# Reading one binder interface, replacement by replacement

The target is the TetR family transcriptional regulator C-terminal domain-containing protein from Actinomycetes. TetR family proteins are best known as bacterial regulators of transcription, and this domain typically senses small molecules or pairs with a second copy.

Target sequence: MVTRQRRFYLDAVRLYWEVYERHLKTALDTAPLLPALREILTHPARLDELISDVGVPQGCLVGNTTAELVPQDVEATEVVTRSYRRFTEIITDALRRAQAAGEVTANSSPEAQAQLLLYIVQGLSLVSRAGLDQSAALAAIDTAVDGLRA

The binder is a 93-residue helical miniprotein.

Starting design: DDDDDDDDEDAKELAEVIEELIGIILSGSTIEEFLEALREVKEIAQKNGIDDKDIAVILSFFRVFFDFPDDDEPYREPDVEYLRRIIRELDGL

Predicted complex (target, then binder):
Amino acid sequence: MVTRQRRFYLDAVRLYWEVYERHLKTALDTAPLLPALREILTHPARLDELISDVGVPQGCLVGNTTAELVPQDVEATEVVTRSYRRFTEIITDALRRAQAAGEVTANSSPEAQAQLLLYIVQGLSLVSRAGLDQSAALAAIDTAVDGLRA
Amino acid sequence: DDDDDDDDEDAKELAEVIEELIGIILSGSTIEEFLEALREVKEIAQKNGIDDKDIAVILSFFRVFFDFPDDDEPYREPDVEYLRRIIRELDGL
């Protein structure tokens, strides 16, 4: 990646994450939480399938950056690490609110569940590059979300 | 004459293509309209000599506006302001 195109790429990843983070916070500031969480988790898999013939790279822009540039690119590593941390922080805070409201089970740590959801989302995004079975992806997401219920 | 021997004004500036992209995307409210907008942007960008890697980044970025459920207005004025800021930064490419 040439220096100018690398700066363009990393700036695009940063701005992508800024928009995603704001939407994520807004979408999860709701009660009940779990239907909104399910919708957020399923949208990328559905969109990746629909846009496959347009030439858009499949998968998550942050996850793809991780696979291609981490750990050898220090700046890319900092960008994706921050994105993953902020994702789990936002989800943890939402799960704590839903737990206090009696919607989400008190039997597991909101922090641990947020981390698990990050791994599920990134795993599904990565696998989608090889051709994702949409109904299996939706069933996996339902399983994860159902496991959060009080 | 020899004034037009090397006329190459066929390519648009990246900023103009991206503004057309944003206008097309903001005009759509369904996933099918969004997909058609992405195809049109790709075609315009290719005709204007934008290299395939930059096209891929542009397309990957704009899909973020469909990663979230529509609660009534999937595109809000603050999102438009972020898009315009991104165009200015991409125009420096």
């Amino acid at each position: 990646m040439v220096t100018r195109q690398r700066r363009f790429y990393l700036d695009a990843v940063r701005l992508y994450w800024e928009v995603y983070e704001r939407h994520l916070k807004t979408a999860l500031d709701t009660a009940p939480l779990l239907p909104a969480l399910r919708e957020i988790l399923t949208h990328p898999a559905r969109l990746d399938e629909l846009i496959s013939d347009v030439g858009v790279p499949q998968g998550c822009l942050v996850g793809n950056t991780t696979a291609e540039l981490v750990p050898q690119d220090v700046e890319a590593t900092e960008v994706v690490t921050r994105s993953y941390r902020r994702f789990t922080e936002i989800i943890t805070d939402a799960l704590r609110r839903a737990q206090a409201a009696g919607e989400v089970t008190a039997n597991s740590s909101p922090e641990a569940q947020a981390q698990l959801l990050l791994y599920i989302v990134q795993g599904l995004s990565l696998v989608s590059r090889a051709g994702l079975d949409q109904s299996a992806a939706l069933a996996a997401i339902d399983t994860a979300v159902d496991g959060l219920r009080a | 004459d020899d004034d037009d021997d090397d006329d190459d004004e066929d390519a648009k500036e990246l900023a103009e293509v991206i503004e057309e992209l944003i206008g097309i995307i903001l005009s759509g409210s369904t996933i099918e309209e969004f997909l058609e907008a992405l195809r049109e942007v790709k075609e315009i960008a290719q005709k204007n000599g934008i290299d395939d890697k930059d096209i891929a980044v542009i397309l990957s970025f704009f899909r973020v506006f469909f990663d979230f459920p529509d609660d009534d207005e999937p595109y809000r004025e603050p999102d438009v302001e972020y898009l315009r800021r991104i165009i200015r930064e991409l125009d420096g490419l």

Its helices 2, 3 and 4 face the target. On helix 2, L35 rests on the target's I51, and K42 hydrogen-bonds to the backbone of V54. Helix 3 lies in the middle: V57 and I58 meet the target's F8, F61 covers L15 and Y16, V64 touches Y16, V19 and Y20, and R63 forms a salt bridge with D48. The loop after it brings F68 and P69 to H23, I40 and H43. On helix 4, D79 pairs with the target's R22, and L90 reaches F8.

Both the poses and the changes in binding come from a computational model judging predicted interfaces; nothing here was measured. Each design below alters the reference, meaning the best design so far, and replaces it only if binding is predicted to be stronger.

## 1. F34N + P69V + D79K + L93I

What happens when the starting design takes F34N, P69V, D79K and L93I together? The combination is predicted to be damaging, so the starting design remains the reference. The model finds no reliable pose for it, leaving the new contacts unknown. In the reference, P69 touches the target's H43 and D79 pairs with R22, while F34 and L93 have no steady contact. Lysine at 79 would probably set positive charge against positive R22.

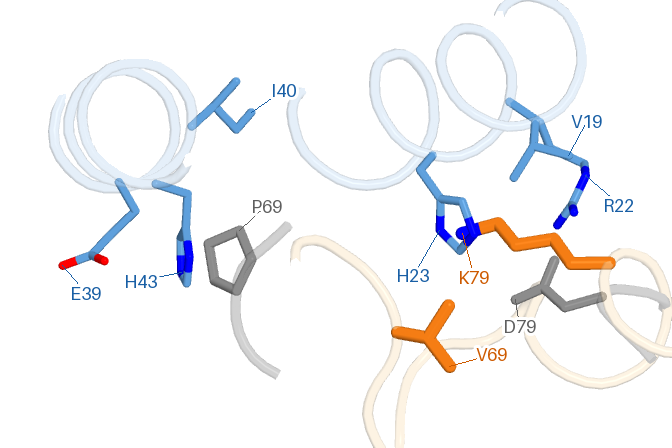
D79K and P69V laid onto the earlier pose, near target residues V19, R22, H23, E39, I40 and H43, with old side chains gray, new ones orange and the target's blue. Only one of the repeated predictions is pictured each time, with dashes for its possible hydrogen bonds; only those that persist from model to model count as bonds in the text.

## 2. F61V + Y82E

Can the middle of the interface take F61V alongside Y82E? The pair is predicted to strengthen binding by a large margin, and both replacements are carried forward. F61 lay on the target's L15 and Y16; V61 rests on A12 and L15 instead. Y82 only grazed E18, whereas E82 lies against L15. Nearby, the binder's R85 gains a salt bridge with the target's D11. The smaller valine may suit this apolar patch better, but the two replacements were not separated.

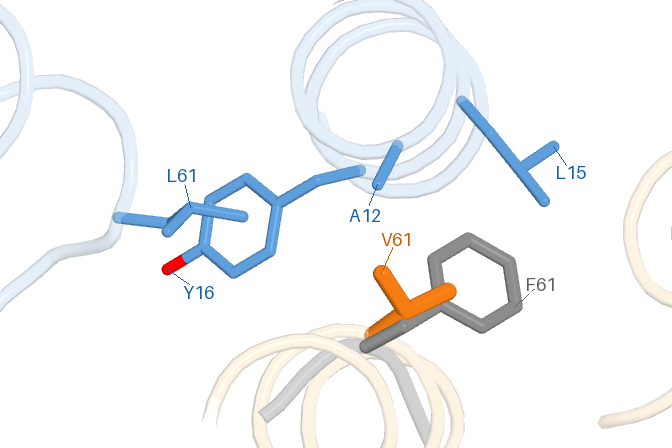
F61V beside target residues A12, L15, Y16 and L61.

## 3. P74D + D79E

How does the new reference respond to P74D and D79E? Together they are predicted to be advantageous, a plain gain, and both stay. E79 keeps the salt bridge with the target's R22 and the contact with V19, and adds L15. Its longer side chain probably helps it cover more of the surface. P74 had little contact with H23, and D74 has none that lasts. In the loop, F68 gains H43 and a backbone hydrogen bond to H23, while P69 loses H43.

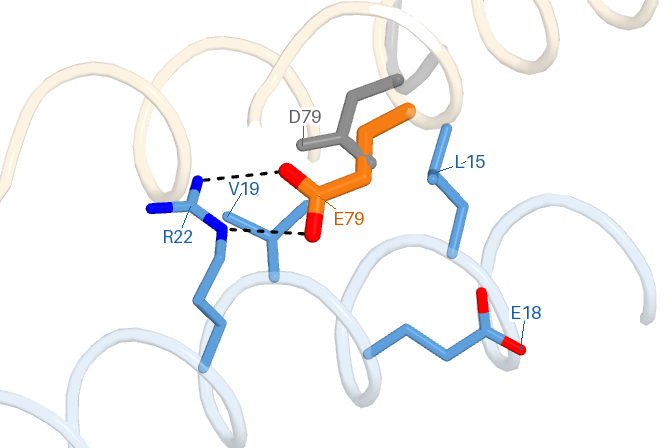
D79E beside target residues L15, E18, V19 and R22.

## 4. R39Y + E79Y + I86M + L93E

Could R39Y, E79Y, I86M and L93E improve on that? This design is predicted to weaken binding, and the reference stands. Y79 still lies over the target's L15, V19 and R22, and also meets E18, but the salt bridge with R22 is gone. Uncharged tyrosine cannot replace that pairing, a likely part of the loss. Y39 keeps V54, and M86 keeps F8, D11 and L15 while adding A12. E93 gives up the contacts L93 had with R4 and Q5.

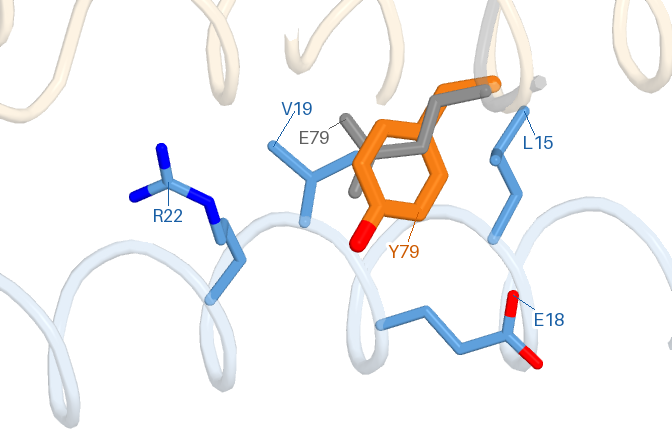
E79Y beside target residues L15, E18, V19 and R22.

## 5. L59R + F65L + F68L + G92Y

What do L59R, F65L, F68L and G92Y do as a group? They are predicted to be damaging, and none is kept. There are gains: R59 hydrogen-bonds to the backbone of the target's V54 while still touching V56, and Y92 forms a backbone hydrogen bond to R4. But L65 keeps V19 and loses L15, and L68 loses Y20, I40, H43 and its backbone bond to H23. Giving up two aromatic rings probably costs more contact than the additions return.

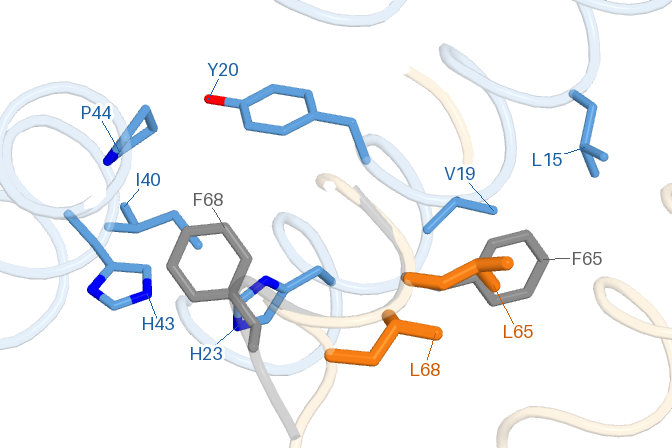
F68L and F65L near target residues L15, V19, Y20, H23, I40, H43 and P44.

## 6. E79R + I86F + R88K + E89D

And if helix 4 alone is altered, with E79R, I86F, R88K and E89D? Binding is predicted to weaken, so the reference is unchanged. R79 now sits near the target's R22, where E79 had formed a salt bridge; swapping attraction for repulsion is a reasonable explanation. F86 keeps F8 and L15, trading D11 for A12. D89 touches F8 but lies close to the like-charged D11. Position 88 has no steady contact in either form.

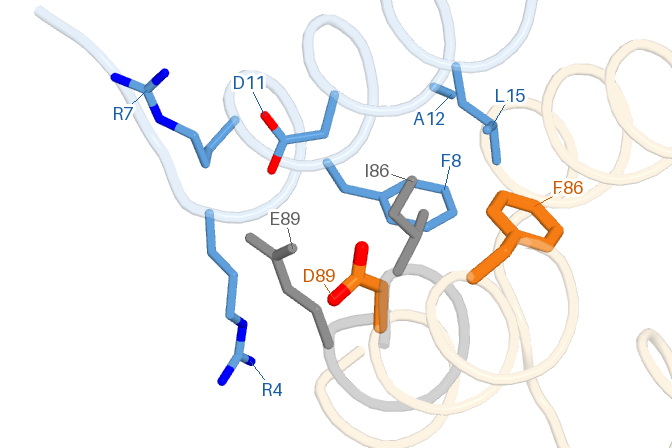
I86F and E89D near target residues R4, R7, F8, D11, A12 and L15.

## 7. R63I + D67E + F68H + G92Q

Does the reference accept R63I, D67E, F68H and G92Q? The set is predicted to be advantageous, again a plain gain, and all four are carried forward. I63 gives up R63's salt bridge with the target's D48 and its hydrogen bond to the backbone of P44, and lies on L47 and V56 instead. Apolar isoleucine plausibly suits those two residues. E67 keeps D67's contacts with H43 and L47. H68 retains H23, I40 and H43 but not Y20, and Q92 only brushes R4. Elsewhere, R39 pairs with D53 and K53 with E68.

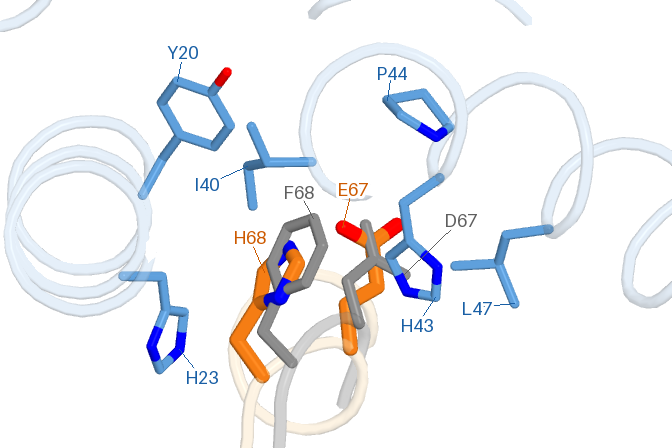
F68H and D67E near target residues Y20, H23, I40, H43, P44 and L47.

## 8. R39L + F65Y + Y75F + E79R

What follows from R39L, F65Y, Y75F and E79R? The prediction is weaker binding, and the reference holds. L39 still touches the target's V54 but cannot keep R39's salt bridge with D53, a probable cost. R79 leaves R22 and pairs with E18, losing V19 on the way. Y65 and F75 keep the contacts of the residues they replace: L15 and V19 for the first, R22 for the second. The binder's D72 picks up a salt bridge with R22, evidently not enough to compensate.

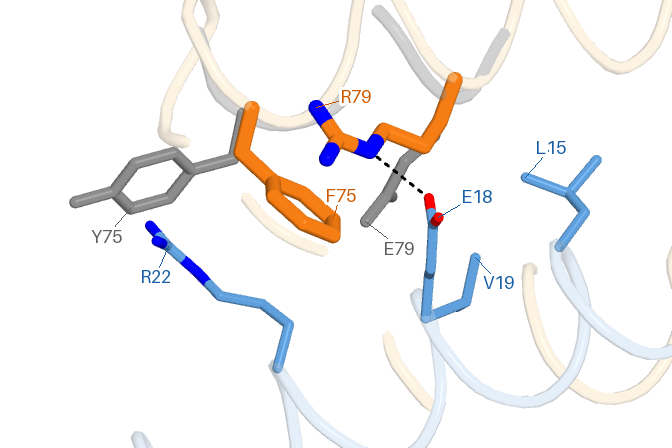
E79R and Y75F near target residues L15, E18, V19 and R22.

## 9. S60T + I86L

Is there room for S60T and I86L? Both are predicted to be tolerated, with binding about the same, so the reference is not replaced. T60 settles on the target's Y16 and L61, which S60 barely met. L86 keeps F8, D11 and A12 but loses L15. Isoleucine and leucine are alike in size and polarity, which fits the small effect. Some contacts shift elsewhere: K53 loses its salt bridge with E68, while the binder's D71 gains one with R22.

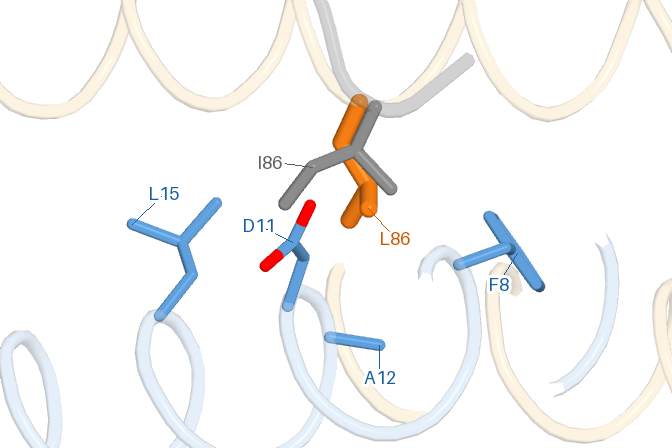
I86L beside target residues F8, D11, A12 and L15.

## 10. L35V + D91L

How does the interface take L35V with D91L? Badly, according to the model: the pair is predicted to be strongly damaging and is dropped. The whole pose shifts. V35 no longer reaches the target's I51, perhaps because valine is shorter than leucine. L91 touches G55, where D91 had no steady contact. The binder's D54 loses its hydrogen bond to Q5, and L93 lets go of R4 and Q5. With so much moving, the contacts cannot say which replacement is responsible.

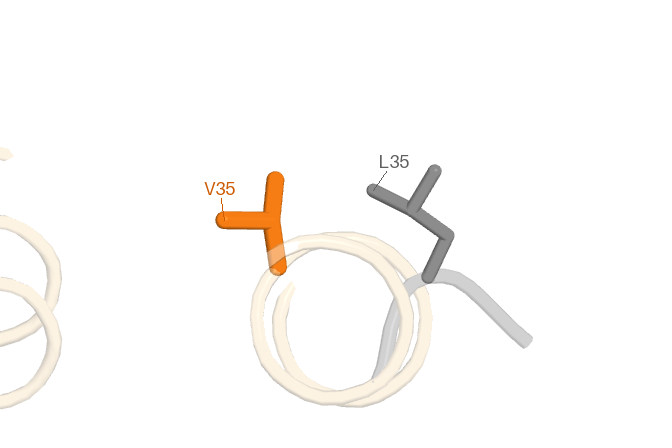
L35V, with the old binder laid onto the new pose and no target residue close enough to be drawn.

## 11. I58V + E67R + E79V + L83F

What if I58V, E67R, E79V and L83F arrive together? They are predicted to weaken binding greatly, and the reference stays. V58 still touches the target's F8, and F83 still touches L15, so those contacts explain little. R67 hydrogen-bonds to H43 but loses E67's backbone bond there and its packing against H43 and L47. V79 makes only faint contact with L15, E18 and V19. With no charge, it cannot pair with R22, a likely contributor.

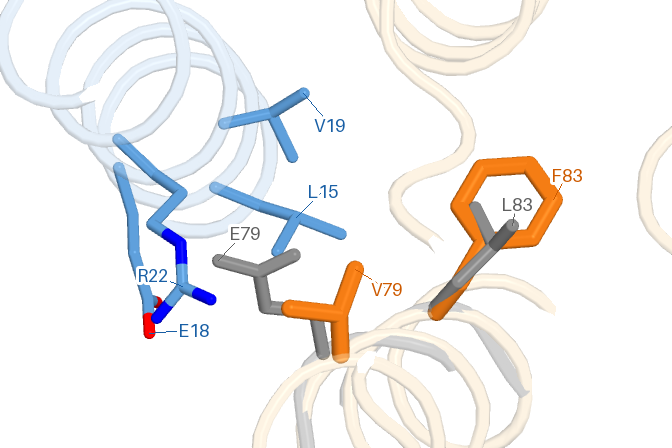
E79V and L83F near target residues L15, E18, V19 and R22.

## 12. V57L + F65M + E79V + L90I

Would V57L, F65M, E79V and L90I do better? No: this design is predicted to be severely damaging, and nothing is carried over. V79 keeps the target's L15 and V19 this time, but again loses R22, and that missing charge pairing may matter. L57 keeps Y9 and L61, exchanging F8 for A12. M65 holds V19 but not L15, and I90 stays on F8. The binder's D72 reaches R22 with a salt bridge, while K53 loses its own with E68.

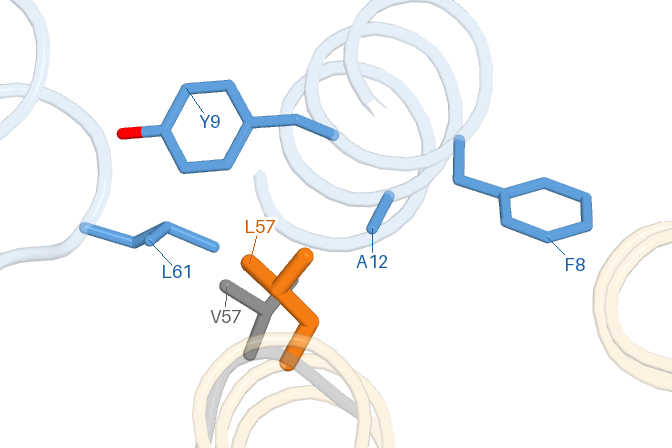
V57L beside target residues F8, Y9, A12 and L61.

## 13. I86L + E89A

What changes with I86L and E89A? Very little: the pair is predicted to be tolerated, with no clear gain, so the reference remains. L86 keeps all four of I86's target contacts, F8, D11, A12 and L15, as might be expected of two similar apolar side chains. E89 sat near the like-charged D11; A89 removes that clash and just touches F8. The contacts do not explain why this relief brings no benefit.

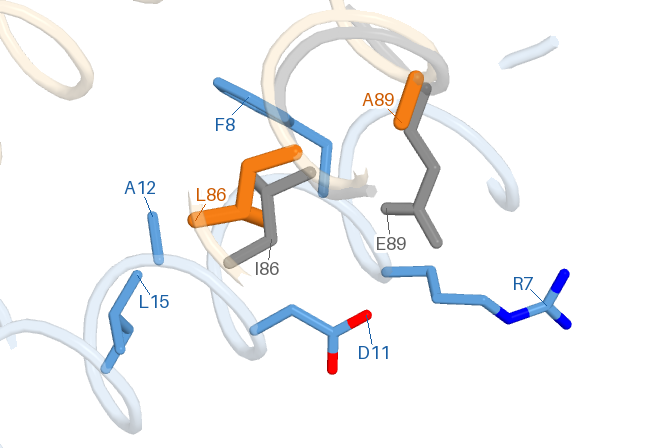
I86L and E89A near target residues R7, F8, D11, A12 and L15.

## 14. K42Q + V57L + V64A + E82Q

Can K42Q, V57L, V64A and E82Q be combined? They are predicted to be strongly damaging, and the reference is kept. No trustworthy pose emerges, so only the old contacts can be described. K42 hydrogen-bonds to the backbone of the target's V54; V57 meets F8, Y9 and L61; V64 meets Y16, V19 and Y20; E82 lies on L15, near D11. Alanine at 64 would offer less apolar surface, one possible cause among four replacements.

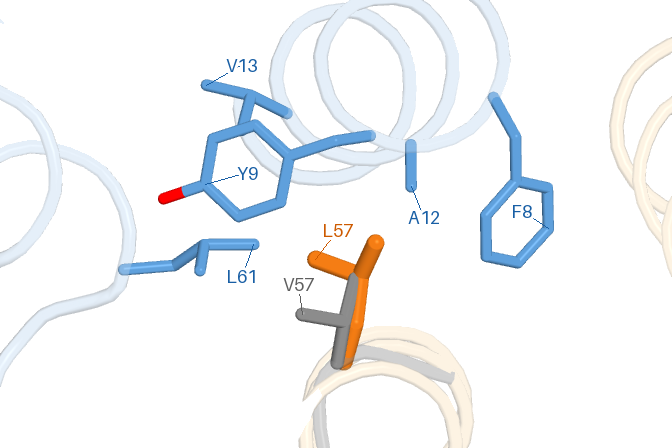
V57L beside target residues F8, Y9, A12, V13 and L61.

## 15. I31K + V64L + H68N + D91L

What is the effect of I31K, V64L, H68N and D91L? A large predicted loss of binding, leaving the reference in place. K31 lies on the target's L50, where a charged side chain is probably a poor match for an apolar one. L64 keeps Y16, V19 and Y20. N68 holds its backbone hydrogen bond to H23 but loses I40 and H43. Position 91 has no steady contact before or after. Elsewhere, L35 comes off I51 and D54 loses its bond to Q5.

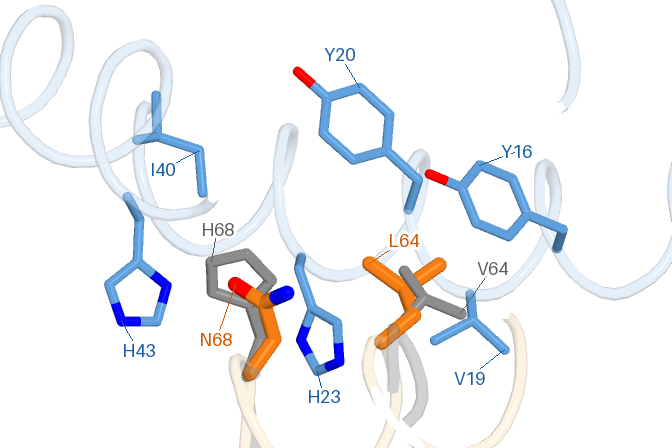
V64L and H68N near target residues Y16, V19, Y20, H23, I40 and H43.

## 16. I58T + I86L

Does I58T sit well with I86L? The two are predicted to be strongly damaging, and neither is adopted. T58 barely meets the target's F8, which I58 covered. L86 keeps F8, D11 and A12 without L15, just as it did beside S60T. Since I86L was tolerated in two other pairs, suspicion falls on I58T: threonine is more polar than isoleucine and suits F8 less well. That remains an inference, as I58T was not tried alone.

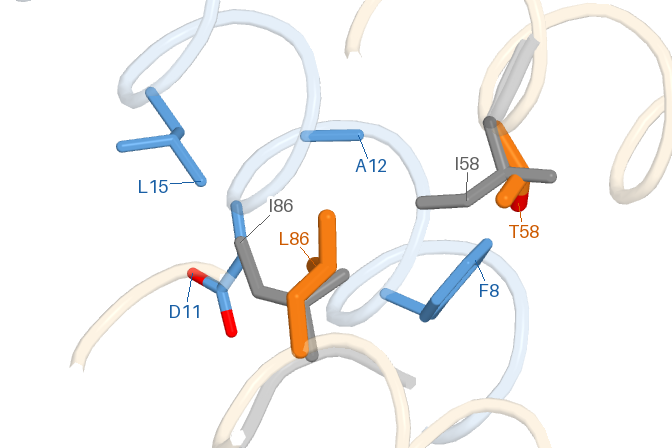
I86L and I58T near target residues F8, D11, A12 and L15.

## 17. A56D + V64L

How do A56D and V64L fare as a pair? They are predicted to be damaging, and the reference does not change. Directly, little is lost: D56 still touches the target's P57, and L64 keeps Y16, V19 and Y20 while adding H23. The visible cost lies elsewhere, where R39 loses its salt bridge with D53. That may contribute, but the contacts do not fully explain the result.

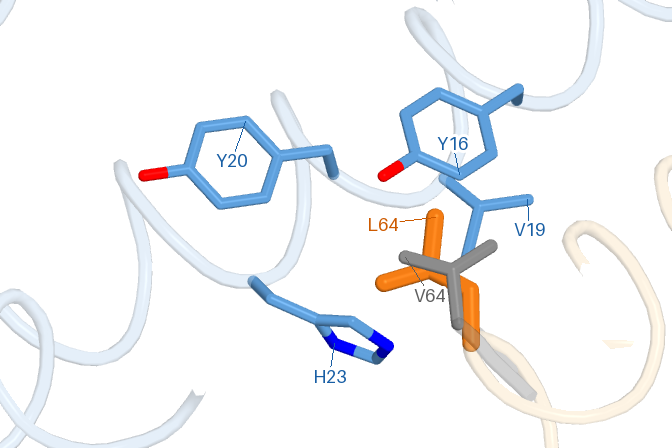
V64L beside target residues Y16, V19, Y20 and H23.

## 18. K42P + E89D + L90Y + L93A

What becomes of the reference with K42P, E89D, L90Y and L93A? Binding is predicted to weaken greatly, and all four are set aside. Again there is no dependable pose. In the reference, K42 hydrogen-bonds to the backbone of the target's V54, E89 sits near D11, L90 covers F8, and L93 touches R4, Q5 and F8. Proline has no charged side chain to replace lysine's, which may be part of the problem.

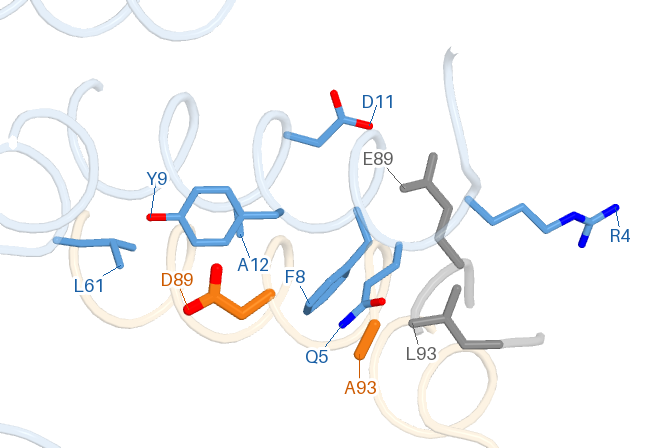
L93A and E89D laid onto the earlier pose, near target residues R4, Q5, F8, Y9, D11, A12 and L61.

## The best design

The best design is the one from section 7. It carries F61V, R63I, D67E, F68H, P74D, D79E, Y82E and G92Q, and is predicted to bind far more strongly than the starting design.

Final design: DDDDDDDDEDAKELAEVIEELIGIILSGSTIEEFLEALREVKEIAQKNGIDDKDIAVILSVFIVFFEHPDDDEDYREPEVEELRRIIRELDQL

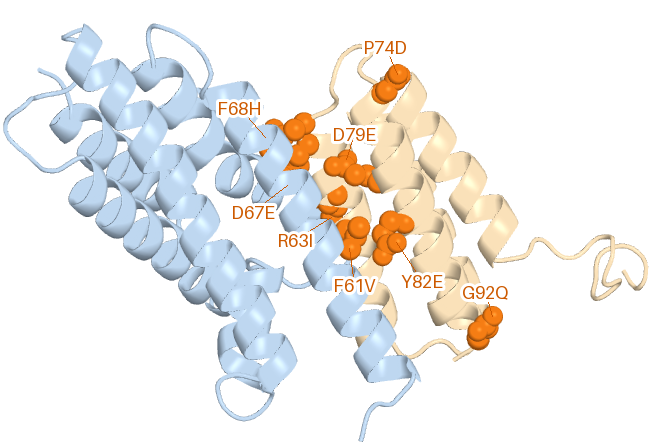
The whole final complex, with the target pale blue, the binder pale orange and the side chains that differ from the start shown as orange spheres.

## What this target wants from a binder

The predictions favor an apolar core on helix 3. V57, I58, V61 and V64 cover the target's F8, Y9, A12, L15, Y16, V19, Y20 and L61, and I63 serves L47 and V56. Bulk is not a safe bet here: V57L and V64L appear only in weaker designs, as do the smaller V64A and the more polar I58T. F65 also looks worth keeping, since leucine, tyrosine and methionine there all came with losses.

Position 79 favors glutamate, which can both pair with R22 and touch L15 and V19. Tyrosine, arginine and valine appear only in weaker designs, though always in company. Position 86 takes isoleucine or leucine; methionine and phenylalanine have only been seen in losing groups. At 89, glutamate and alanine both seem acceptable.

At the edges, the predictions favor leucine at 35 for I51, arginine at 39 for D53 and V54, lysine at 42 for the backbone of V54, and leucine at 93 for R4, Q5 and F8. Histidine at 68 serves H23, I40 and H43. K53 and R85 pair with E68 and D11, but neither was varied.

What to avoid, then, is positive charge beside R22, polar side chains over F8, and loss of the apolar contact with I51. Most replacements were tested in groups, so these are leanings to test one at a time, not settled rules.